The surface covered by this minibinder lay on a tyrosine-specific protein phosphatase domain-containing protein from the Parcubacteria group. It spanned a central helix, the helices near the C-terminus, and a strand and loop near the N-terminus.

Target sequence: MLQPLISLICEKLYLGNAAAATDKDIINRYAIKKIFSVTDNWKHRPDERFCADLEIEQKILPISDEPFTGYDKVLVENIFPWIKKGLEAERGVLIHCAAGASRSPSATMAYLVWSGMVSPEDSIVMVLVAHPCAAPDIGVLKSFFKTINSDIPDIDMVEKIFKKRRNQMWWKFLINL

Starting binder, 67 residues: MIITIRIKRKGSPLRYTVKKVTDTGAIKYLFKVNGFDLSRNITKEEAEHILDVLSAADDIEVEIEIE

A model of the two together, with the target as the first chain:
Amino acid sequence: MLQPLISLICEKLYLGNAAAATDKDIINRYAIKKIFSVTDNWKHRPDERFCADLEIEQKILPISDEPFTGYDKVLVENIFPWIKKGLEAERGVLIHCAAGASRSPSATMAYLVWSGMVSPEDSIVMVLVAHPCAAPDIGVLKSFFKTINSDIPDIDMVEKIFKKRRNQMWWKFLINL
Amino acid sequence: MIITIRIKRKGSPLRYTVKKVTDTGAIKYLFKVNGFDLSRNITKEEAEHILDVLSAADDIEVEIEIE
Repeated sequence: MLQPLISLICEKLYLGNAAAATDKDIINRYAIKKIFSVTDNWKHRPDERFCADLEIEQKILPISDEPFTGYDKVLVENIFPWIKKGLEAERGVLIHCAAGASRSPSATMAYLVWSGMVSPEDSIVMVLVAHPCAAPDIGVLKSFFKTINSDIPDIDMVEKIFKKRRNQMWWKFLINL
Repeated sequence: MIITIRIKRKGSPLRYTVKKVTDTGAIKYLFKVNGFDLSRNITKEEAEHILDVLSAADDIEVEIEIE
């Protein structure tokens, strides 16, 4: 299974894990200037010294990988606009959590929808094609989408996208030519 | 030889493109999302993942070009 440390989602917007967020070489390689850390565990995010040394702006949503409430204003009025401003200024932005599989993919999908960039369905497809290890907890995904006043796509659609196919697909012939 | 696969979901402005380019035995895979100005080299395994995800979506339009 593909498990990248960091994936490009759209121009300058990156999604990753704790290893990517604390790796000076990765941060410099992708010119990351803003880090949104989606974790309640300080061991899974860069500390203040790391950020100061690399001139990185950091914002933290201190959640575990469980459904949450109470962060609507922080996300909608502070963090998401701050991400948008960074991208508009062509600065690299990294959204990450511990493993990069649930909290940060969910936050990224919600950001994309909040920004008006894509529909809820497209946000899920777009993140999963770019970041193969994305497998968000449904409750966490719902918590993020609730903050932006959106429903998630139908559960059948979500399940189809996240499930591995074992049977031969029509495109396999073309790829193996 | 160049194989271009373009996939679009009905109602979506996003078009996903996967290219397989074979030149003198060397094989490269490219991925682009037309709704965003992205173009990048990918591995074969990444190309297969992208196509698997996109083919699972409902109501897709597929365009295939072989050159």

The binder's helix lay against target Val129 and Trp171, while its strands reached Trp170, Leu174 and Ile175. No experiment underlies these structures or outcomes; all are predictions. Each variant was made from, and compared with, the current lead, initially the starting design. Substitutions always refer to the binder.

Ile27Thr had no appreciable effect on predicted binding. Neither side chain at this strand position made steady contact with the target, which probably explains why the added polarity was tolerated. The substitution was not kept.

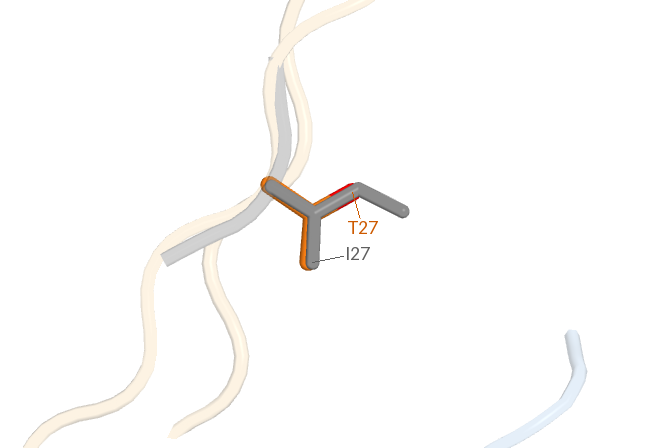
Ile27Thr, with no target residue near enough to draw; close-ups show old side chains in gray, new ones in orange and target residues in blue. Here and below, any dashes link polar atoms that lie close in one sampled model; some don't hold up in repeat predictions, and the text doesn't count them.

Phe36Leu, in a binder loop, had a neutral influence on modelled binding and was not adopted. Phenylalanine had rested against target Cys10, Met117, Val118 and Met126, whereas leucine reached only the methionines. Binder Glu45 also gained a hydrogen bond to the backbone of target Met1. The aromatic ring appeared dispensable.

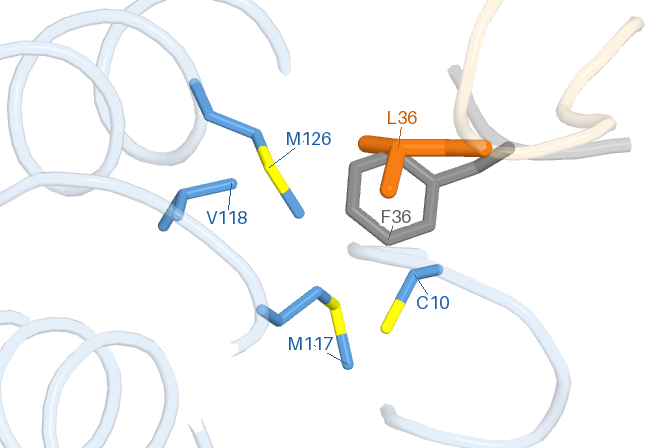
Phe36Leu beside target Cys10, Met117, Val118 and Met126.

For Ala56Glu, the computed verdict was strongly destabilizing for binding. This helix alanine had only grazed target Lys160 and Arg165. Glutamate formed salt bridges with Arg165 and Arg166, but binder Asp58 lost its bridge to Lys160. Exposed ion pairs compete with water and often yield little, although these contacts hardly explained so large a loss.

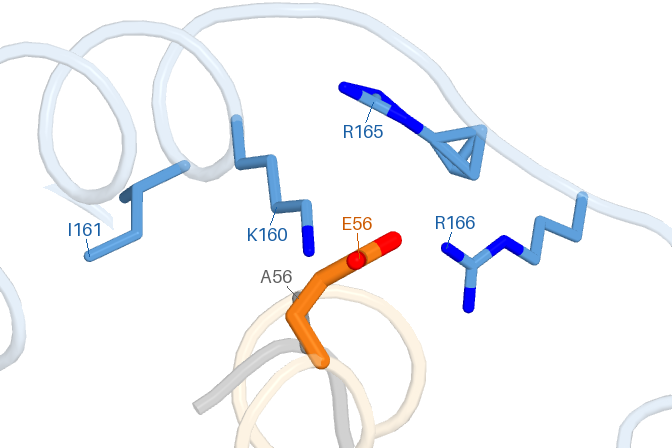
Ala56Glu beside target Lys160, Ile161, Arg165 and Arg166.

Ala57Leu brought a large increase in predicted binding and became the current lead. Alanine, in the loop after the binder's helix, had made no lasting contact. Leucine reached target Val125 and Ile161, bridging separate helices. Covering these nonpolar side chains with another hydrocarbon was the likely source of the gain.

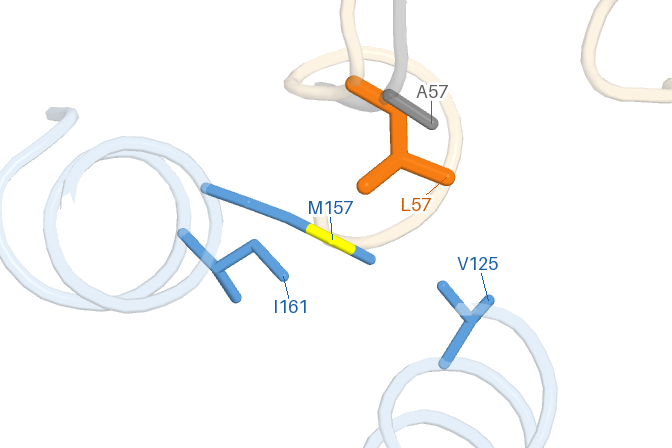
Ala57Leu beside target Val125, Met157 and Ile161.

Ile3Val/Tyr29Trp/Ala56Trp weakened predicted binding and was set aside. On the binder's strands, Val3 kept target Leu174 but lost Leu177, and position 29 traded Ile175 for Val129. Where Ala56 had touched only Ile161, tryptophan also met Lys160, Arg165, Arg166 and Asn167, and hydrogen-bonded to the Arg165 backbone. The binder shifted, separating its Ile7 from target Trp170 and its Ile5 from Leu174. Crowding was plausible, but no single substitution could be blamed.

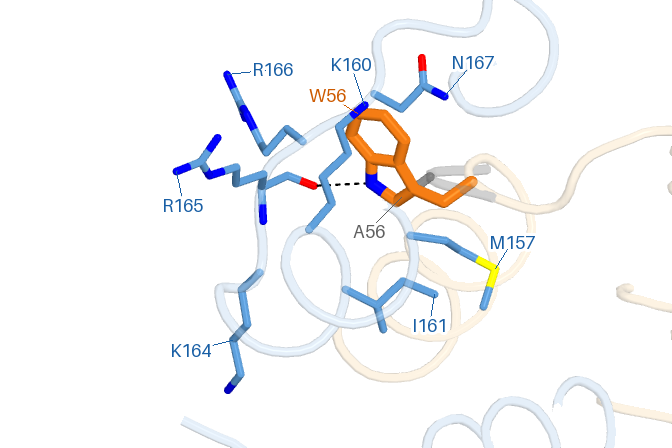
Ala56Trp beside target Lys160, Ile161 and Arg165 to Asn167.

Arg9Gln/Leu14Asn/Lys20Ala strongly disfavored modelled binding and was dropped. In the lead, binder Arg9 had formed a salt bridge with target Asp122, and loop residue Leu14 had leaned on the same aspartate. Binder Lys20 had touched Ile175 and hydrogen-bonded to the backbone of Ile175 and Leu177. The variant could not be placed reliably on the target, suggesting that at least one of these residues helped anchor the sheet.

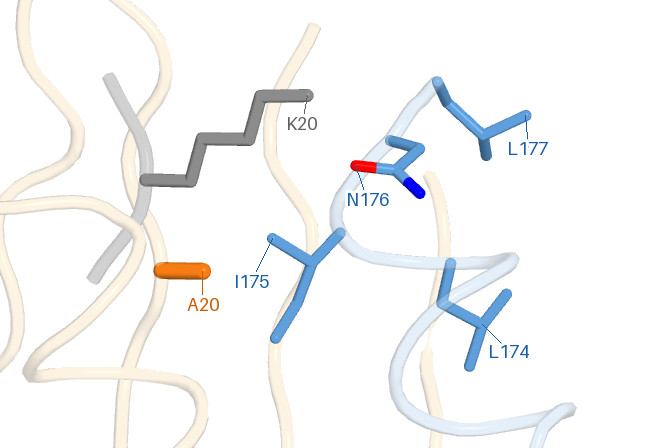
Lys20Ala beside target Leu174 to Leu177.

Leu51Ser was computed to be highly destabilizing for binding. From the binder's helix, leucine had packed against target Trp171 and Ile175. Serine touched Trp170 and Trp171 but missed Ile175, and binder Met1, Ile3 and Leu38 lost contacts with Leu177, Leu174 and Cys10, respectively. A small hydroxyl side chain was probably a poor filler for this greasy site.

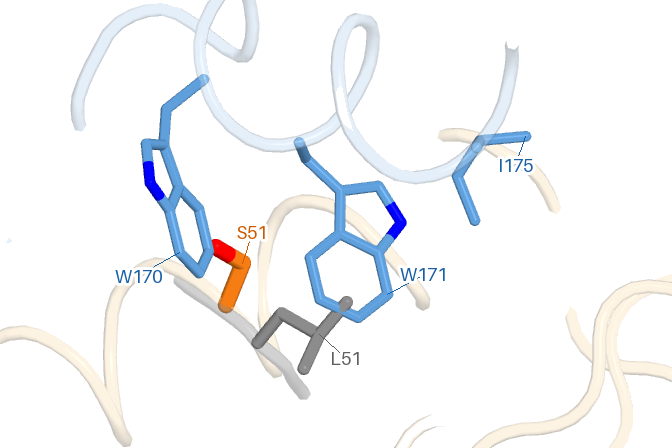
Leu51Ser beside target Trp170, Trp171 and Ile175.

With Leu38Trp/Leu54Tyr/Asp58Trp, predicted binding decreased sharply. Strand residue Leu38 had covered target Leu8 and Cys10, but tryptophan merely brushed Glu11. In the helix, Tyr54 kept Val129 and added Val125. Loop residue Trp58 gave up the salt bridge to Lys160 and found no stable partner. Binder Ile7 and Ser55 also came away from Trp170. The combined bulk may have spoiled the fit, and the lead was unchanged.

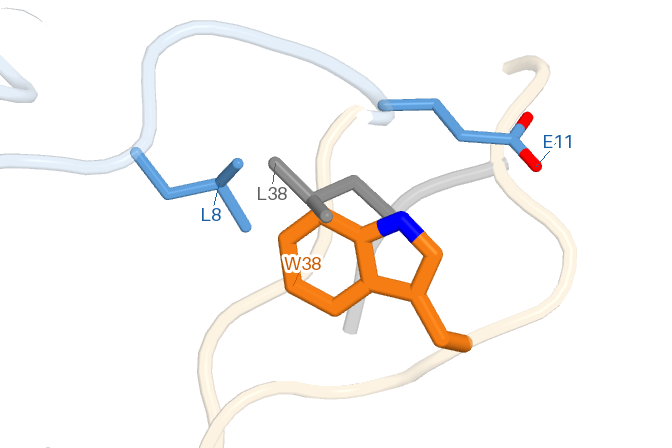
Leu38Trp beside target Leu8 and Glu11, with the old binder overlaid on the new pose.

Ile7Lys greatly weakened predicted binding. Isoleucine, on the binder's first strand, had lain against target Trp170; with lysine, no trustworthy bound arrangement emerged. Burying a charge is costly, and it may have disturbed either the interface or the binder's own core.

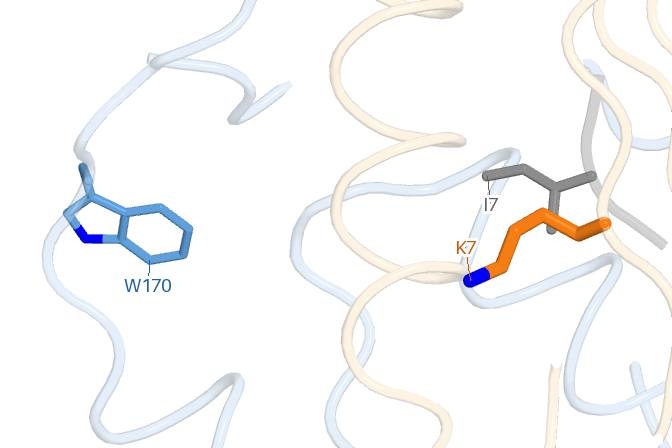
Ile7Lys beside target Trp170.

Leu51Phe disfavored modelled binding and was not kept. The ring retained leucine's partners, target Trp171 and Ile175, but binder Ser55 lost contact with Trp170. Taken with the serine variant, this suggested that the site needed both nonpolar character and roughly the shape of leucine.

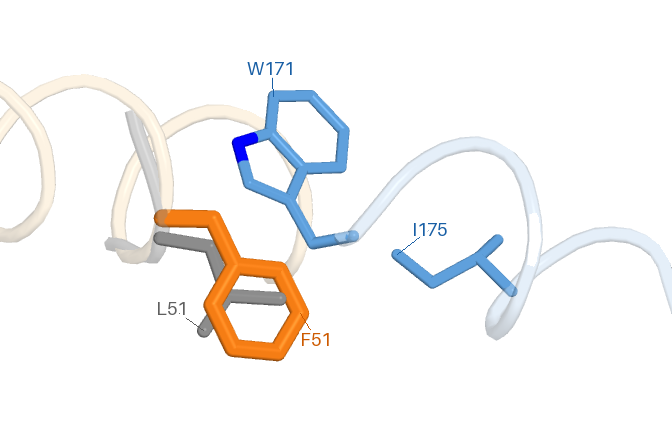
Leu51Phe beside target Trp171 and Ile175.

For Asp52Leu, the computed verdict was neutral. In the lead, this helix aspartate had only skimmed target Trp171, while leucine packed against both Trp171 and Arg166. The extra contact brought no evident benefit, perhaps because it lay at a partly exposed edge. Aspartate stayed.

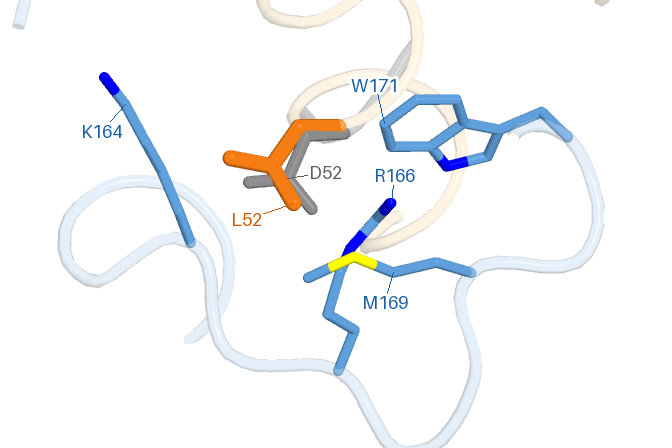
Asp52Leu beside target Lys164, Arg166, Met169 and Trp171.

Val33Ile/Leu38Phe/Ile50Ala produced an increase in predicted binding, and all three were carried forward. On the strands, Ile33 reached target Met126, where valine had held no steady contact, and Phe38 added Ile9 to the existing Leu8 and Cys10 contacts. In the helix, Ala50 largely relinquished Val129. Broader nonpolar coverage by the sheet may have helped, but the individual contributions could not be separated.

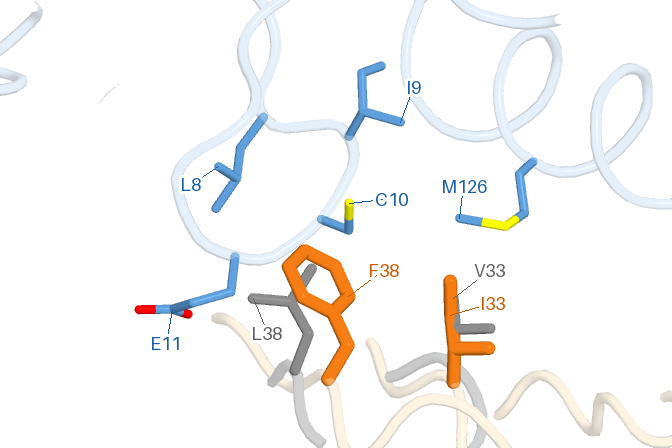
Leu38Phe and Val33Ile beside target Leu8 to Glu11 and Met126.

Val62Lys left predicted binding essentially unchanged and was not adopted. Both residues, on the binder's last strand, packed against target Trp170. Unlike at position 7, lysine could presumably lay its hydrocarbon stem on the ring while keeping its charge in water.

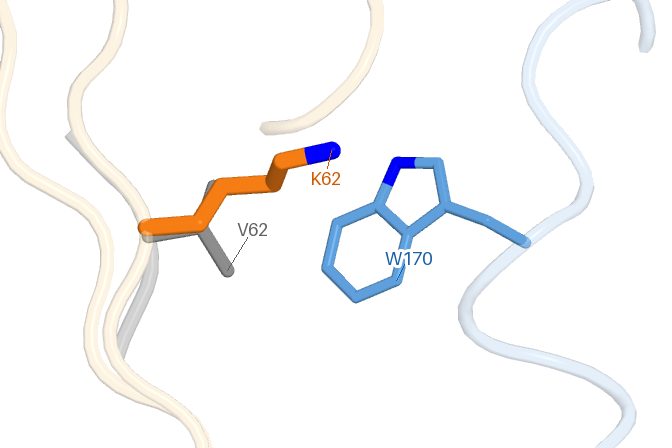
Val62Lys beside target Trp170.

Ile3Phe/Lys44Asn/Val53Trp heavily disfavored modelled binding and was discarded. Phe3 kept target Leu174 but exchanged Leu177 for Ile175. In the helix, Asn44 lost lysine's hydrogen bond to Asn176. Trp53 retained Leu128 and Arg165 but left Val129 for Ile161 and Phe162. Binder Leu14 and Tyr16 also parted from Met126. Overfilling was one possible cause, though the lost hydrogen bond could also have mattered.

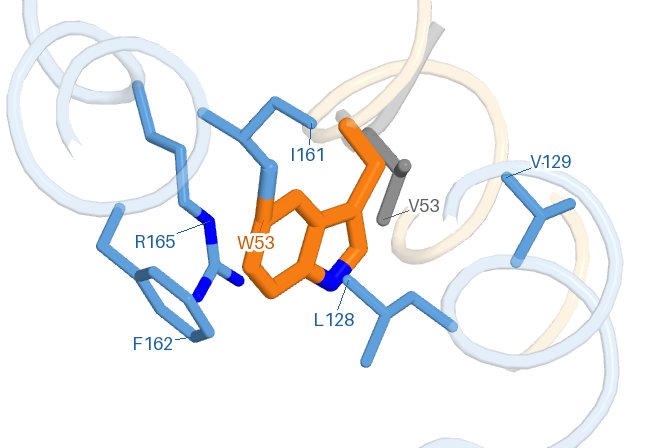
Val53Trp beside target Leu128, Val129, Ile161, Phe162 and Arg165.

Phe31His was computed to be neutral for binding, so the lead stood. This strand position moved from target Val129 to Met126. Binder Tyr29 picked up Val129 and Tyr16 hydrogen-bonded to the Met126 backbone, while Leu14, Tyr16 and Ile33 stopped packing against that methionine. Gains and losses apparently balanced.

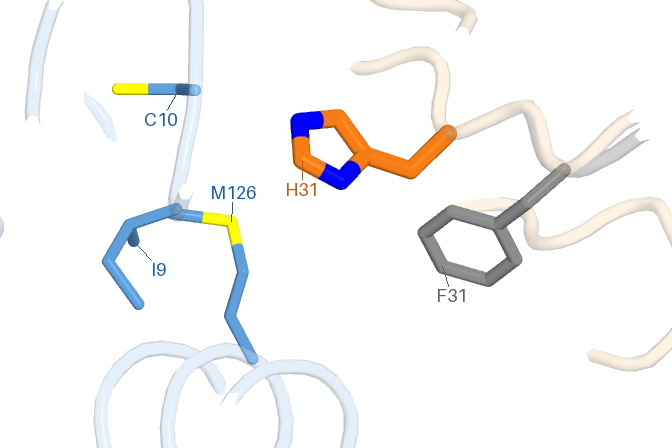
Phe31His with target Ile9, Cys10 and Met126, and the old binder overlaid on the new pose.

With Phe36Ile, predicted binding increased, and this variant became the current lead. Isoleucine kept target Met117 and Met126 but released Cys10 and Val118, and binder Leu14 now reached Val118. Leucine had kept the same methionines without benefit, although in an earlier lead. Isoleucine's branching or the changed neighbors might therefore have mattered more than size alone.

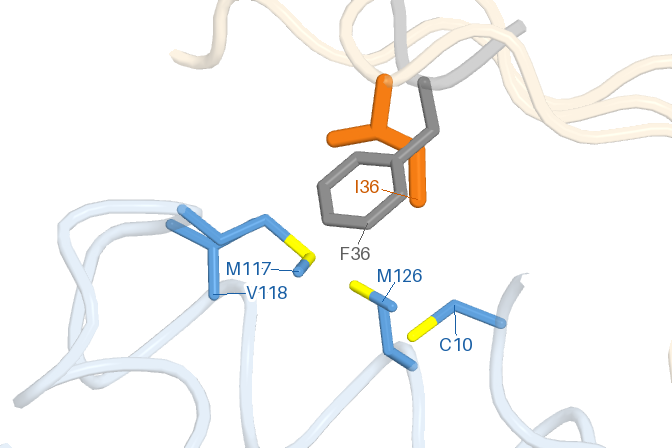
Phe36Ile beside target Cys10, Met117, Val118 and Met126.

Arg9Lys/Ile36Met/Phe38Leu weakened predicted binding and was not kept. Lys9 lost the salt bridge to target Asp122 and only grazed Glu121. Met36 preserved the contacts with Met117 and Met126, but Leu38 scarcely reached the stretch from Leu8 to Glu11 that phenylalanine had covered. Binder Leu14 also lost Val118, and Arg40 lost Leu8. The result was consistent with useful roles for Arg9 and Phe38, without isolating either.

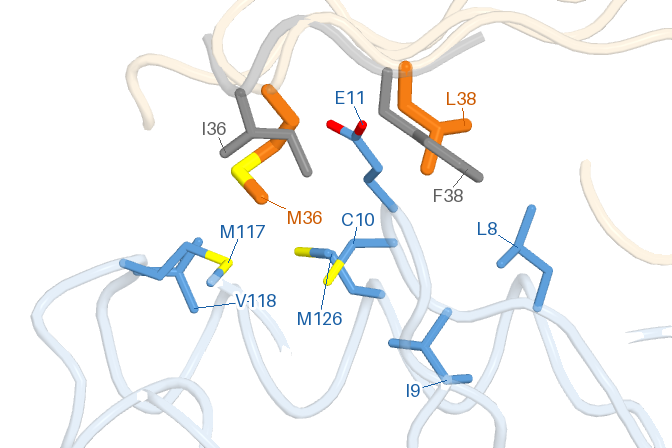
Ile36Met and Phe38Leu beside target Leu8 to Glu11, Met117, Val118 and Met126.

The best design overall combined Val33Ile, Phe36Ile, Leu38Phe, Ile50Ala and Ala57Leu. Its interface was modelled with confidence, and it was predicted to bind far better than the starting design.

Final sequence: MIITIRIKRKGSPLRYTVKKVTDTGAIKYLFKINGIDFSRNITKEEAEHALDVLSALDDIEVEIEIE

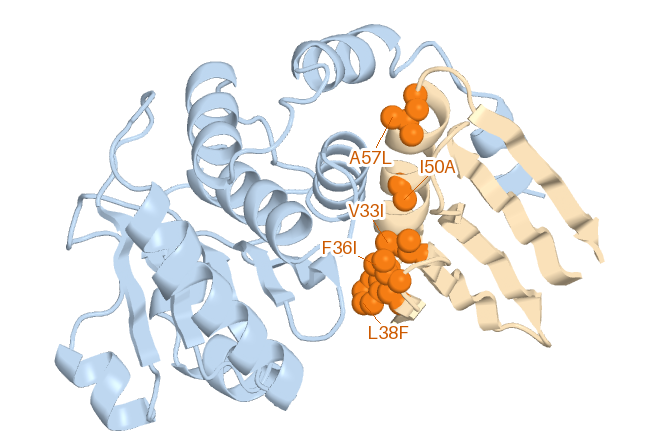
The final complex, with the target in pale blue, the binder in pale orange and side chains differing from the start as orange spheres.

For this target, the predictions favored medium-sized aliphatic side chains on its nonpolar patches: binder Leu57 against target Val125 and Ile161, Leu51 against Trp171 and Ile175, and Ile36 against Met117 and Met126. Isoleucine was strongly preferred to lysine at position 7, even though it made no steady target contact in the final model. Evidence from combined substitutions also supported Phe38 over target Leu8 to Glu11, Ile33 on Met126, and retaining the polar links from Arg9 to Asp122 and from Lys20 to the C-terminal backbone. Binder positions 27, 31, 52 and 62 tolerated the changes tried.

The predictions argued against serine or phenylalanine at position 51, glutamate at 56 and, less conclusively, tryptophan at 38, 53, 56 or 58. They favored side chains that fitted the available surface over those that simply added bulk or salt bridges.